Biochemist: The target is a DUF3137 domain-containing protein from Rhodobacterales.

Target sequence: MTPLSLFVAALGATAFWLAWATWQAAKARKAARAGYFDALAPAFDHIARRVEPTGFPRMTAHLGSDAFDLQAIPDSLTFRKLPALWVMVTLPTPLPVQATLDIMARPTGNEPFSHFARLPQALPCPATLPEGTGIRSDNAAAVPDLDLIAPHLRLFADPKVKELVISPKGLRLVILADEAERGRYLIFRDLEVGKTPLPKDRLLPLLDALRAIHQTLTEAK

Starting minibinder: DEFEEFIDSLEEVVDLLVKYRRAMLYKGNGFDDDEDDEEEIEYYKREAIKAIKKYFEVAEEAFGSSDNEYFLALAYFILILIILRLRQF

Predicted complex (target, then binder):
């Protein structure tokens, strides 16, 4: 065999082995991800689950008369930040508001879970919100008065709270549920997030906050 | 030179494949179906295919002589590694 043909054969064997090894690792990783919300399930009624292409679950679950939609979104393709897992909580009960109002802590423009940057109008941010918080809308003249929900916006005091969306179709809250450790990522290139389940004690207060915001906005019409 | 052009073409492929992968993974994050998400996926898919074709053309120009056949083989292998890496996300 020529030296070139040996080299090509070695590359082909290596590529095949890597394709096989990464396929096996990806299969196992996706299977492990699918149970991310399993520990939360006993707190809810009428659960419907599906697994997204990332391997993480999306779950519709009822708490009383409210239906919530939970989704885990991995964010590991963004340069210059650690791999992260976002949890998006949606209360899709319509609201009597005429515009979308989107509040995001420290927006970077690369958030995979959000259409924040697509909203054309920026609004002034109250001083009570954390530094670097942005507020955007599709119709600034029609947004609900932030003073109506000001007590509820204290949820942004938690640095893990990332985004609140108020729209005619409902409410959405995004939190940072997990983040790769800087040392492990830089040394081991460990990209996996979501090994620790989202605790019920972190989630249920957020659901209550969404219910309270929804009630406040509905009663103020 | 040709090597710098090869590196530039590789960087473009990586950038577009990352954008395509993100568009595929994150479609449907709005409150309802969003035609913009599907258009974004198709846009980056087309651009990535064009960039890959250019990558191979540039690699052939840079490494296509018999003295550089090992580097041409590596150019194919590098693309395979990038695709495998991106599928891990």
């Amino acid at each position: 065999m020529t030296p070139l043909s040996l080299f090509v054969a070695a590359l082909g064997a290596t590529a095949f082995w890597l394709a096989w090894a990464t396929w096996q690792a990806a299969k196992a990783r996706k299977a492990a991800r699918a149970g991310y919300f399993d520990a939360l399930a006993p707190a809810f009624d009428h659960i419907a689950r599906r697994v997204e292409p990332t391997g993480f679950p999306r779950m519709t679950a009822h708490l009383g008369s409210d239906a919530f939609d939970l989704q885990a979104i991995p964010d590991s393709l963004t340069f210059r930040k650690l791999p992260a897992l976002w949890v998006m909580v949606t209360l899709p009960t319509p609201l009597p508001v005429q515009a979308t109002l989107d509040i995001m802590a420290r927006p970077t423009g690369n958030e995979p879970f959000s259409h924040f940057a697509r909203l054309p109008q920026a609004l002034p941010c109250p001083a009570t919100l954390p530094e670097g918080t942005g507020i955007r809308s599709d119709n600034a003249a029609a947004v609900p008065d932030l003073d109506l929900i000001a007590p509820h916006l204290r949820l942004f005091a938690d640095p893990k709270v990332k985004e609140l969306v108020i729209s005619p179709k409902g409410l959405r809250l995004v939190i940072l549920a997990d983040e790769a450790e800087r040392g492990r990522y830089l040394i081991f290139r460990d990209l996996e997030v979501g090994k620790t389940p989202l605790p019920k004690d972190r989630l249920l207060p957020l659901l209550d906050a969404l219910r309270a915001i929804h009630q406040t906005l509905t009663e103020a019409k | 030179d040709e090597f710098e052009e090869f590196i530039d073409s590789l960087e473009e492929v990586v950038d577009l494949l990352v954008k395509y992968r993100r568009a595929m993974l994150y479609k449907g994050n709005g409150f309802d179906d969003d035609e913009d998400d599907e258009e974004e996926i198709e846009y980056y898919k087309r651009e990535a295919i064009k960039a890959i074709k250019k990558y191979f053309e540039v690699a052939e120009e840079a490494f296509g002589s018999s003295d550089n056949e090992y580097f041409l083989a590596l150019a194919y292998f590098i693309l395979i590694l990038i695709i495998l890496r991106l599928r891990q996300f």

Structural biologist: Every structure and every verdict on binding here is predicted, not measured.

Biochemist: What does p.Leu25Ile + p.Tyr26Leu + p.Leu86Ile do to the binder?

Structural biologist: The modelled interface deteriorates. In helix 1, Leu26 moves toward target Phe113, Ser114 and His115, giving up tyrosine's packing on Ile73 and Pro112 and its hydrogen bond to the Pro74 backbone. Neither isoleucine makes firm contact. The start remains the reference.

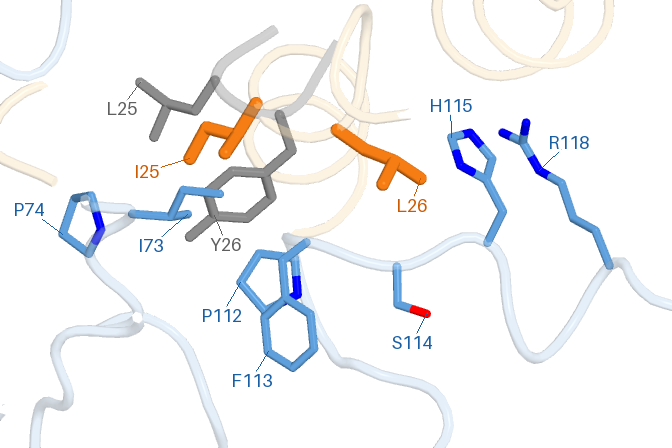
Binder p.Tyr26Leu + p.Leu25Ile near target Ile73, Pro74 and Phe113, with old side chains gray, new ones orange and target residues blue. Each close-up shows one of several predicted models, with close polar atoms joined by dashes; the text counts only contacts that most of the models share.

Biochemist: And p.Ala73Leu + p.Leu84Ser + p.Phe89Asn?

Structural biologist: It underperforms badly in silico. No reliable binding arrangement emerges. In the reference, Leu84 rests on target Leu18 and Ala19, and the terminal Phe89 on target Leu77, so small polar replacements plausibly remove hydrophobic anchors.

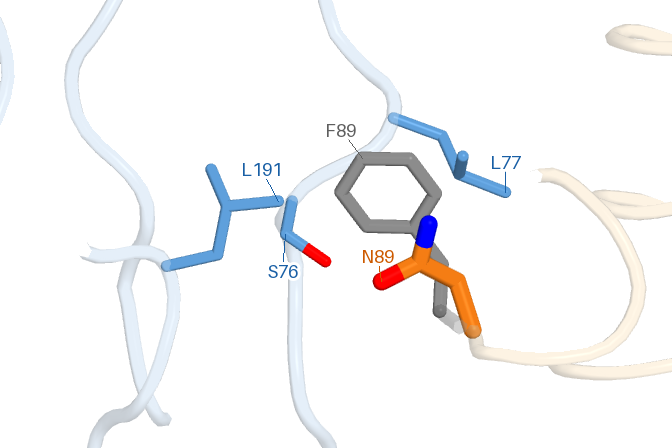
Binder p.Phe89Asn, overlaid on the earlier pose, beside target Ser76, Leu77 and Leu191.

Biochemist: What about p.Arg22Tyr + p.Tyr26Leu + p.Glu69Leu + p.Arg87Leu?

Structural biologist: The modelled interaction gets stronger, making this the reference. The binder shifts, and Tyr22 trades arginine's salt bridge with target Asp75 for packing on Ile73, Leu77 and Pro112, plus hydrogen bonds to the Pro74 and Ser76 backbones. It seems to inherit Tyr26's role, which may explain why Leu26, now against target Ile73 and Phe113, is tolerated. Leu69 offers target Leu4 a nonpolar partner, while Leu87 makes no lasting contact. No mutation can be credited alone.

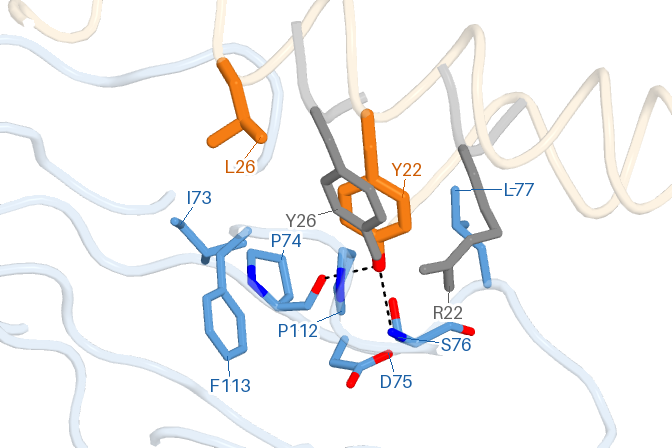
Binder p.Arg22Tyr + p.Tyr26Leu among target Ile73, Pro74, Ser76, Leu77, Pro112 and Phe113.

Biochemist: How does p.Asp32Glu + p.Phe77Asn + p.Leu84Arg + p.Gln88His fare?

Structural biologist: It is expected to reduce affinity. Glu32 gains a hydrogen bond to target His115, but Asn77 and Arg84 abandon helix 3's packing on target Leu11, Thr14, Ala15, Leu18 and Ala19. That largely nonpolar stripe probably suits polar groups poorly. His88 also leaves target Ala26.

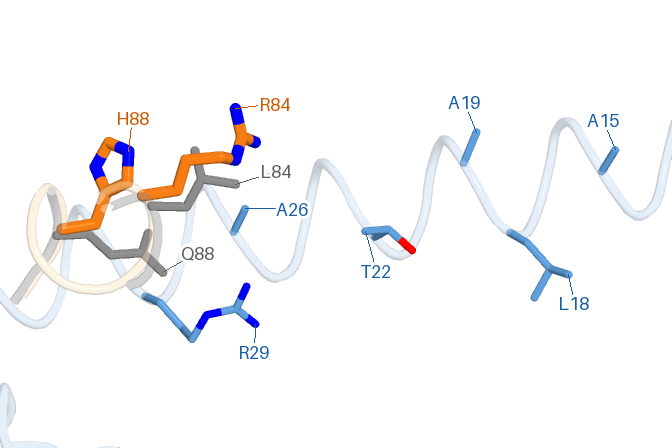
Binder p.Gln88His + p.Leu84Arg by target Leu18, Ala19 and Ala26.

Biochemist: Next is p.Tyr22Met + p.Leu84Glu + p.Phe89Thr.

Structural biologist: The modelled interaction gets much weaker. The binder shifts, and Met22 still packs but loses both of tyrosine's hydrogen bonds. Glu84 leaves the nonpolar stripe, and Thr89 only grazes target Thr54, Pro74 and Leu77, where phenylalanine sat firmly.

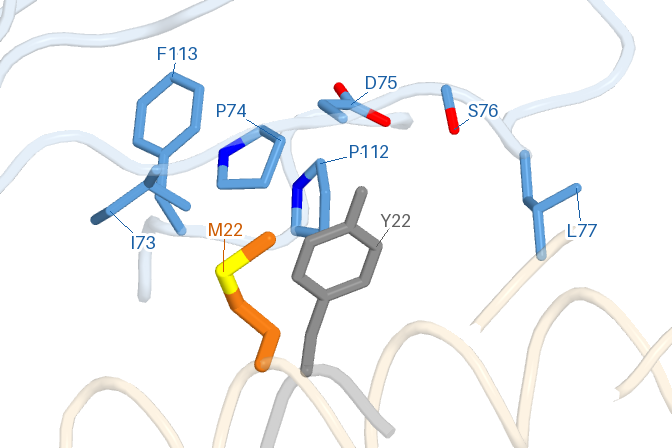
Binder p.Tyr22Met beside target Ile73, Pro74, Ser76 and Pro112.

Biochemist: And p.Asn29Asp + p.Leu84Phe + p.Gln88Ser + p.Phe89Tyr?

Structural biologist: The modelled interface deteriorates sharply. Yet Asp29 forms a salt bridge with target Arg172, and Ser88 and Tyr89 hydrogen-bond to target Lys30 and Ser76. Phe84 slides off target Leu18 toward Thr22 and Trp23, perhaps too bulky for leucine's place, but the contacts don't account for so large a drop.

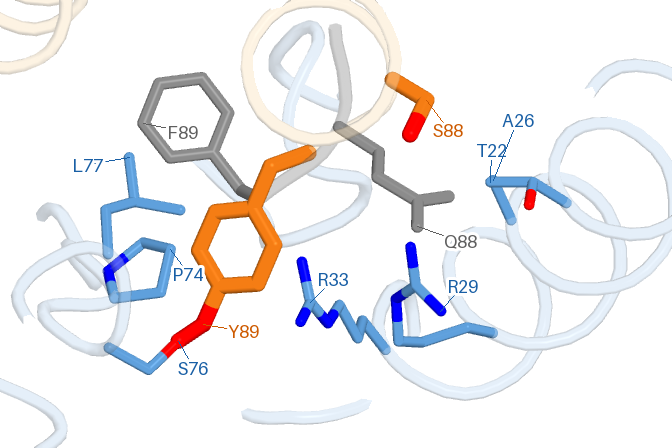
Binder p.Phe89Tyr + p.Gln88Ser near target Ala26, Pro74, Ser76 and Leu77.

Biochemist: What happens with p.Tyr22Phe + p.Leu25Val + p.Leu26Ile?

Structural biologist: This mutant falls far short of the reference in silico. Phe22 still packs but has no hydroxyl for the target's backbone. Val25 and Ile26 contact target Ile73 while leaving Thr54 and Phe113, respectively. The hydroxyl is a suspect, though these branched residues could also strain helix 1.

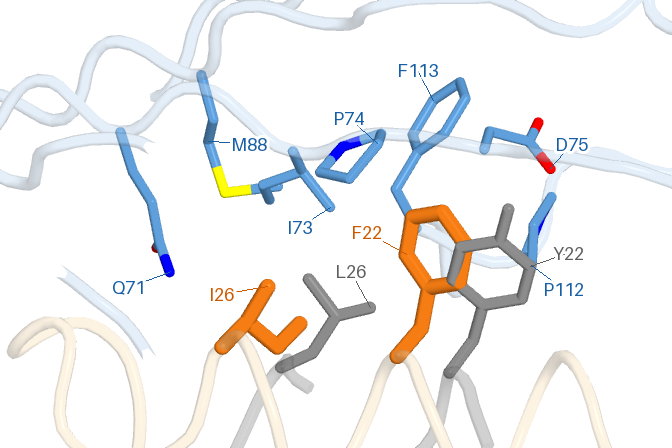
Binder p.Tyr22Phe + p.Leu26Ile around target Ile73, Pro74, Met88 and Phe113.

Biochemist: Then p.Tyr22Ile + p.Asp32Glu + p.Phe77Tyr?

Structural biologist: A large reduction in affinity is expected. Ile22 keeps only target Ile73 and Pro112, without hydrogen bonds. Tyr77 holds target Leu11 but loses Thr14 and Ala15, suggesting a hydroxyl fits poorly there. Glu32 stays peripheral.

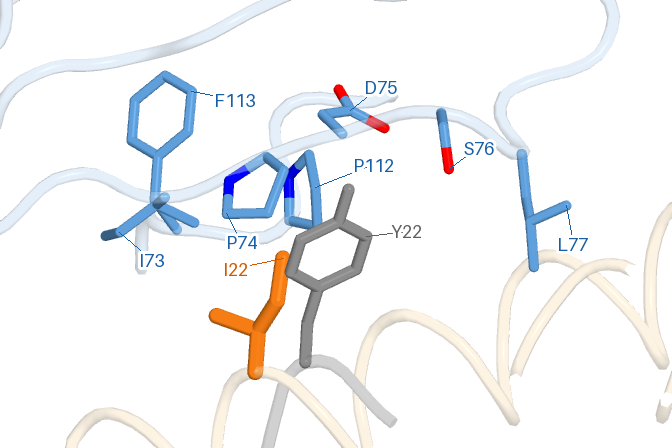
Binder p.Tyr22Ile near target Ile73, Pro74 and Pro112.

Biochemist: What about p.Asp32Thr + p.Glu40Ala + p.Tyr44His + p.Gln88Ile?

Structural biologist: The modelled interaction weakens. In helix 2, Ala40 loses glutamate's salt bridge with target Arg118 and hydrogen bond to His115, and His44 loses tyrosine's bond to that arginine. Ile88 adds packing on target Thr22, apparently too little to compensate. Thr32 hardly participates.

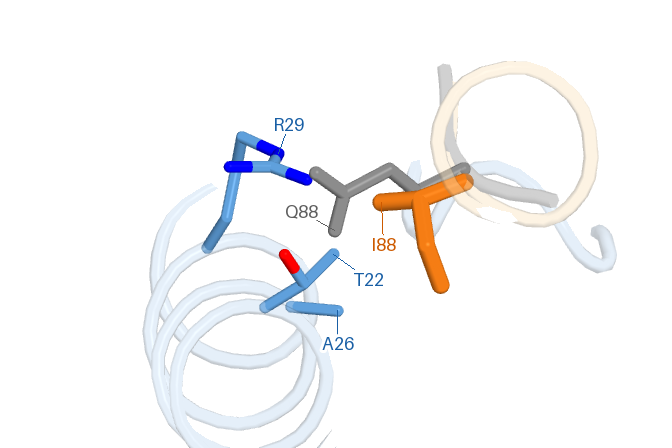
Binder p.Gln88Ile beside target Thr22, Ala26 and Arg29.

Biochemist: And p.Tyr22Phe + p.Lys27Arg + p.Phe31Val + p.Phe89Leu?

Structural biologist: It heavily underperforms in silico. Position 22 again loses its hydrogen bonds. In the loop, the smaller Val31 keeps target Gly170 and Leu171 but loses Thr90 and Arg172, while Leu89 relinquishes target Thr54 and Pro74. Arg27 gains a backbone hydrogen bond to target Arg58.

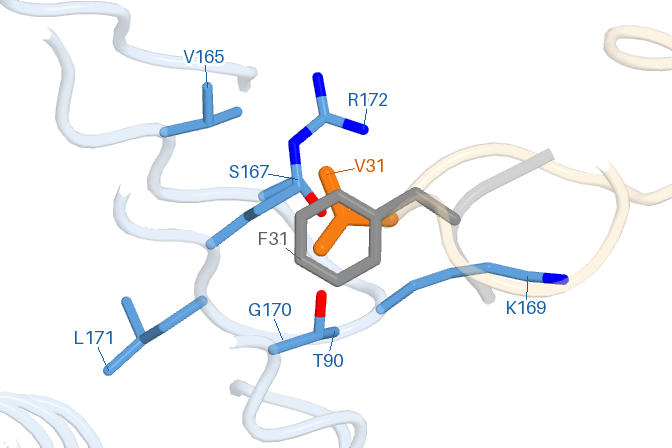
Binder p.Phe31Val near target Thr90, Gly170, Leu171 and Arg172.

Biochemist: How about p.Met24Ile + p.Gly30Pro + p.Phe31Leu?

Structural biologist: It is expected to enhance affinity and becomes the reference. Pro30 packs on target Asp69, Thr90 and Pro92, where glycine offered little, and may stiffen the loop. Leu31 preserves most of phenylalanine's packing, on target Thr90 and Lys169 through Arg172. Nearby, binder Asn29 gains a hydrogen bond to target Thr90, and binder Asp32 a salt bridge with target Arg172. Ile24 makes no lasting contact. The gain belongs to the set.

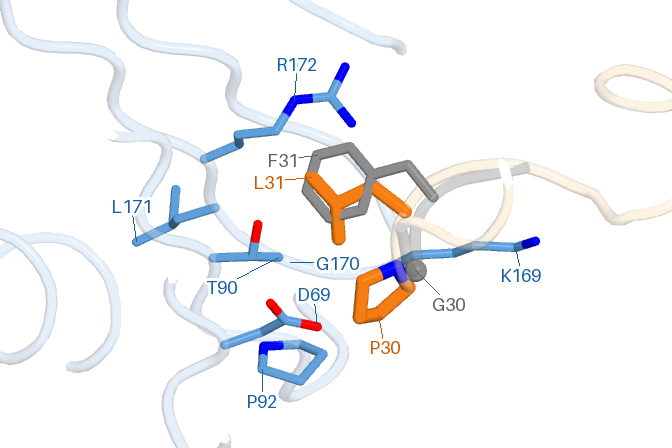
Binder p.Phe31Leu + p.Gly30Pro against target Asp69, Thr90, Pro92 and Arg172.

Biochemist: What does p.Asp15Glu + p.Glu40Asp + p.Ala73Ile + p.Arg85Ala do?

Structural biologist: The modelled interface deteriorates. Ile73 reaches target Leu4 and Val8 besides Phe7, but binder Leu74 loses that phenylalanine, possibly through crowding. Ala85 forfeits arginine's contacts with target Ser76 and Phe79. The shorter Asp40 keeps target Arg118 but not His115, and Glu15 stays uninvolved.

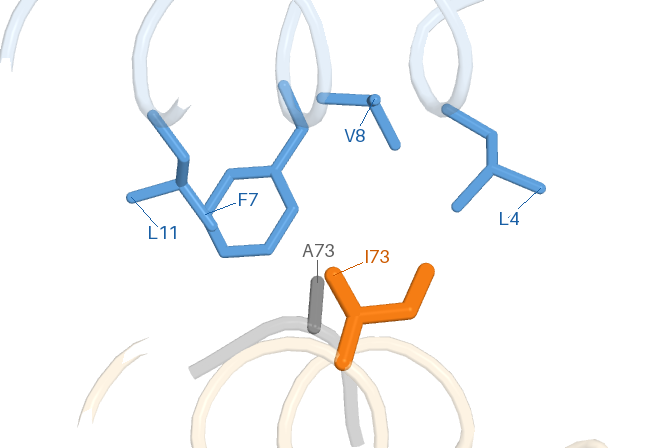
Binder p.Ala73Ile among target Leu4, Phe7, Val8 and Leu11.

Biochemist: And p.Arg21Asn + p.Tyr22Trp + p.Leu25Phe + p.Asp33Ser?

Structural biologist: Predicted affinity drops. Trp22 packs broadly without reproducing tyrosine's hydrogen bonds, and Ser33 loses aspartate's salt bridge with target Lys169. Asn21 keeps target Leu77 and Phe25 adds packing on Ile73 and Leu77, which seemingly cannot replace those polar links.

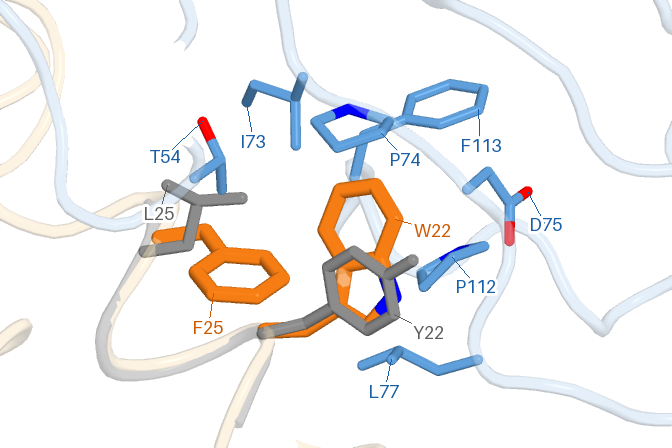
Binder p.Tyr22Trp + p.Leu25Phe near target Thr54, Ile73, Leu77 and Pro112.

Biochemist: What about p.Asn29Asp + p.Leu84Gln + p.Leu86Ile?

Structural biologist: The reference outperforms it in silico. Asp29 pairs with target Arg172, but binder Asp32 loses its own bridge there, so the acids may compete. Gln84 swaps packing on target Leu18 for a hydrogen bond to the Ala15 backbone, and Ile86 loosens from target Leu77.

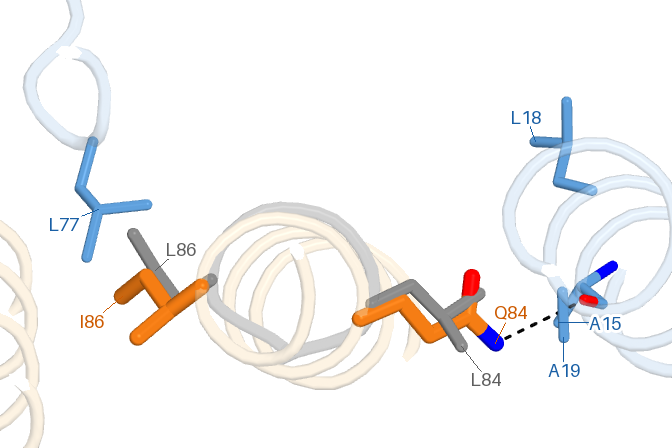
Binder p.Leu84Gln + p.Leu86Ile beside target Ala15, Leu18, Ala19 and Leu77.

Biochemist: Then p.Tyr22Trp + p.Leu26Phe + p.Leu31Met + p.Phe77Thr?

Structural biologist: The modelled interaction is far weaker. Trp22 retains only target Pro112, and the small Thr77 merely brushes target Leu11 and Ala15. Phe26 and Met31 both broaden their packing, so the damage more likely comes from positions 22 and 77.

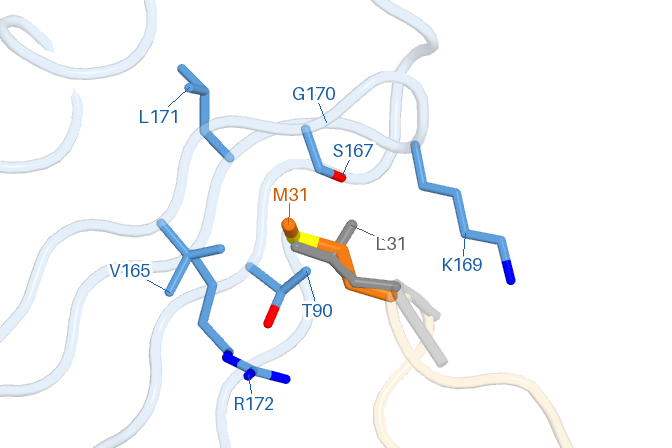
Binder p.Leu31Met near target Thr90, Val165, Lys169 and Arg172.

Biochemist: And p.Tyr44Gln + p.Leu84Phe + p.Phe89Leu?

Structural biologist: The modelled interface deteriorates markedly. Gln44 loses the hydrogen bond to target Arg118, and Phe84 again misses target Leu18. Leu89 drops target Thr54 and the backbone hydrogen bonds to Arg33 and Ser76. Staying hydrophobic seems insufficient at 84 and 89 if the shape changes.

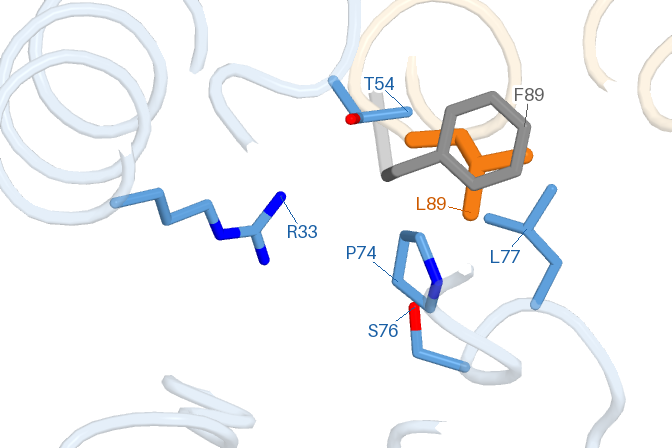
Binder p.Phe89Leu near target Arg33, Thr54, Pro74, Ser76 and Leu77.

Biochemist: Which design comes out best?

Structural biologist: The reference carrying p.Arg22Tyr + p.Met24Ile + p.Tyr26Leu + p.Gly30Pro + p.Phe31Leu + p.Glu69Leu + p.Arg87Leu. It far outperforms the start in silico, with a confidently predicted interface.

Its sequence: DEFEEFIDSLEEVVDLLVKYRYAILLKGNPLDDDEDDEEEIEYYKREAIKAIKKYFEVAEEAFGSSDNLYFLALAYFILILIILRLLQF

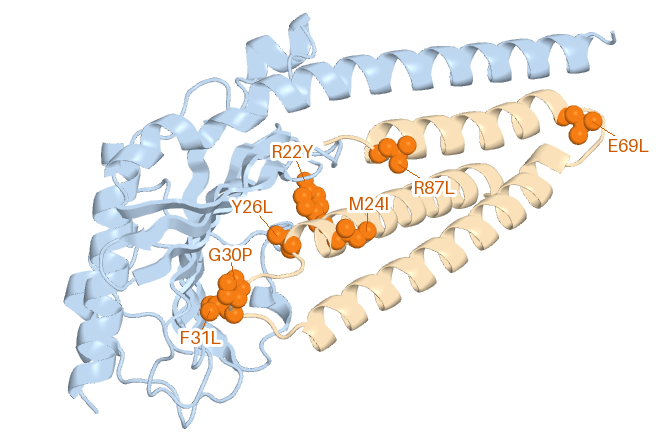
The final complex, with the target pale blue, the binder pale orange and side chains differing from the start as orange spheres.

Biochemist: So what does this target want from a binder?

Structural biologist: Mutations always came in groups, so individual preferences are inferences. The predictions favor tyrosine at binder position 22, combining packing with hydrogen bonds to the target's Pro74 and Ser76 backbones, alongside Leu26. They favor Pro30 and Leu31 around target Thr90, with Asn29, Asp32 and Asp33 serving target Arg172 and Lys169, and Glu40 and Tyr44 holding target Arg118. Along the target's nonpolar helical stripe they favor binder Leu69, Tyr70, a small Ala73, Leu74, Phe77 and Leu84, followed by Arg85 against target Phe79 and Phe89 against target Leu77.

They argue against replacing Tyr22, removing those salt bridges, or putting polar or differently sized side chains at binder positions 77, 84 and 89, even when new contacts appear elsewhere.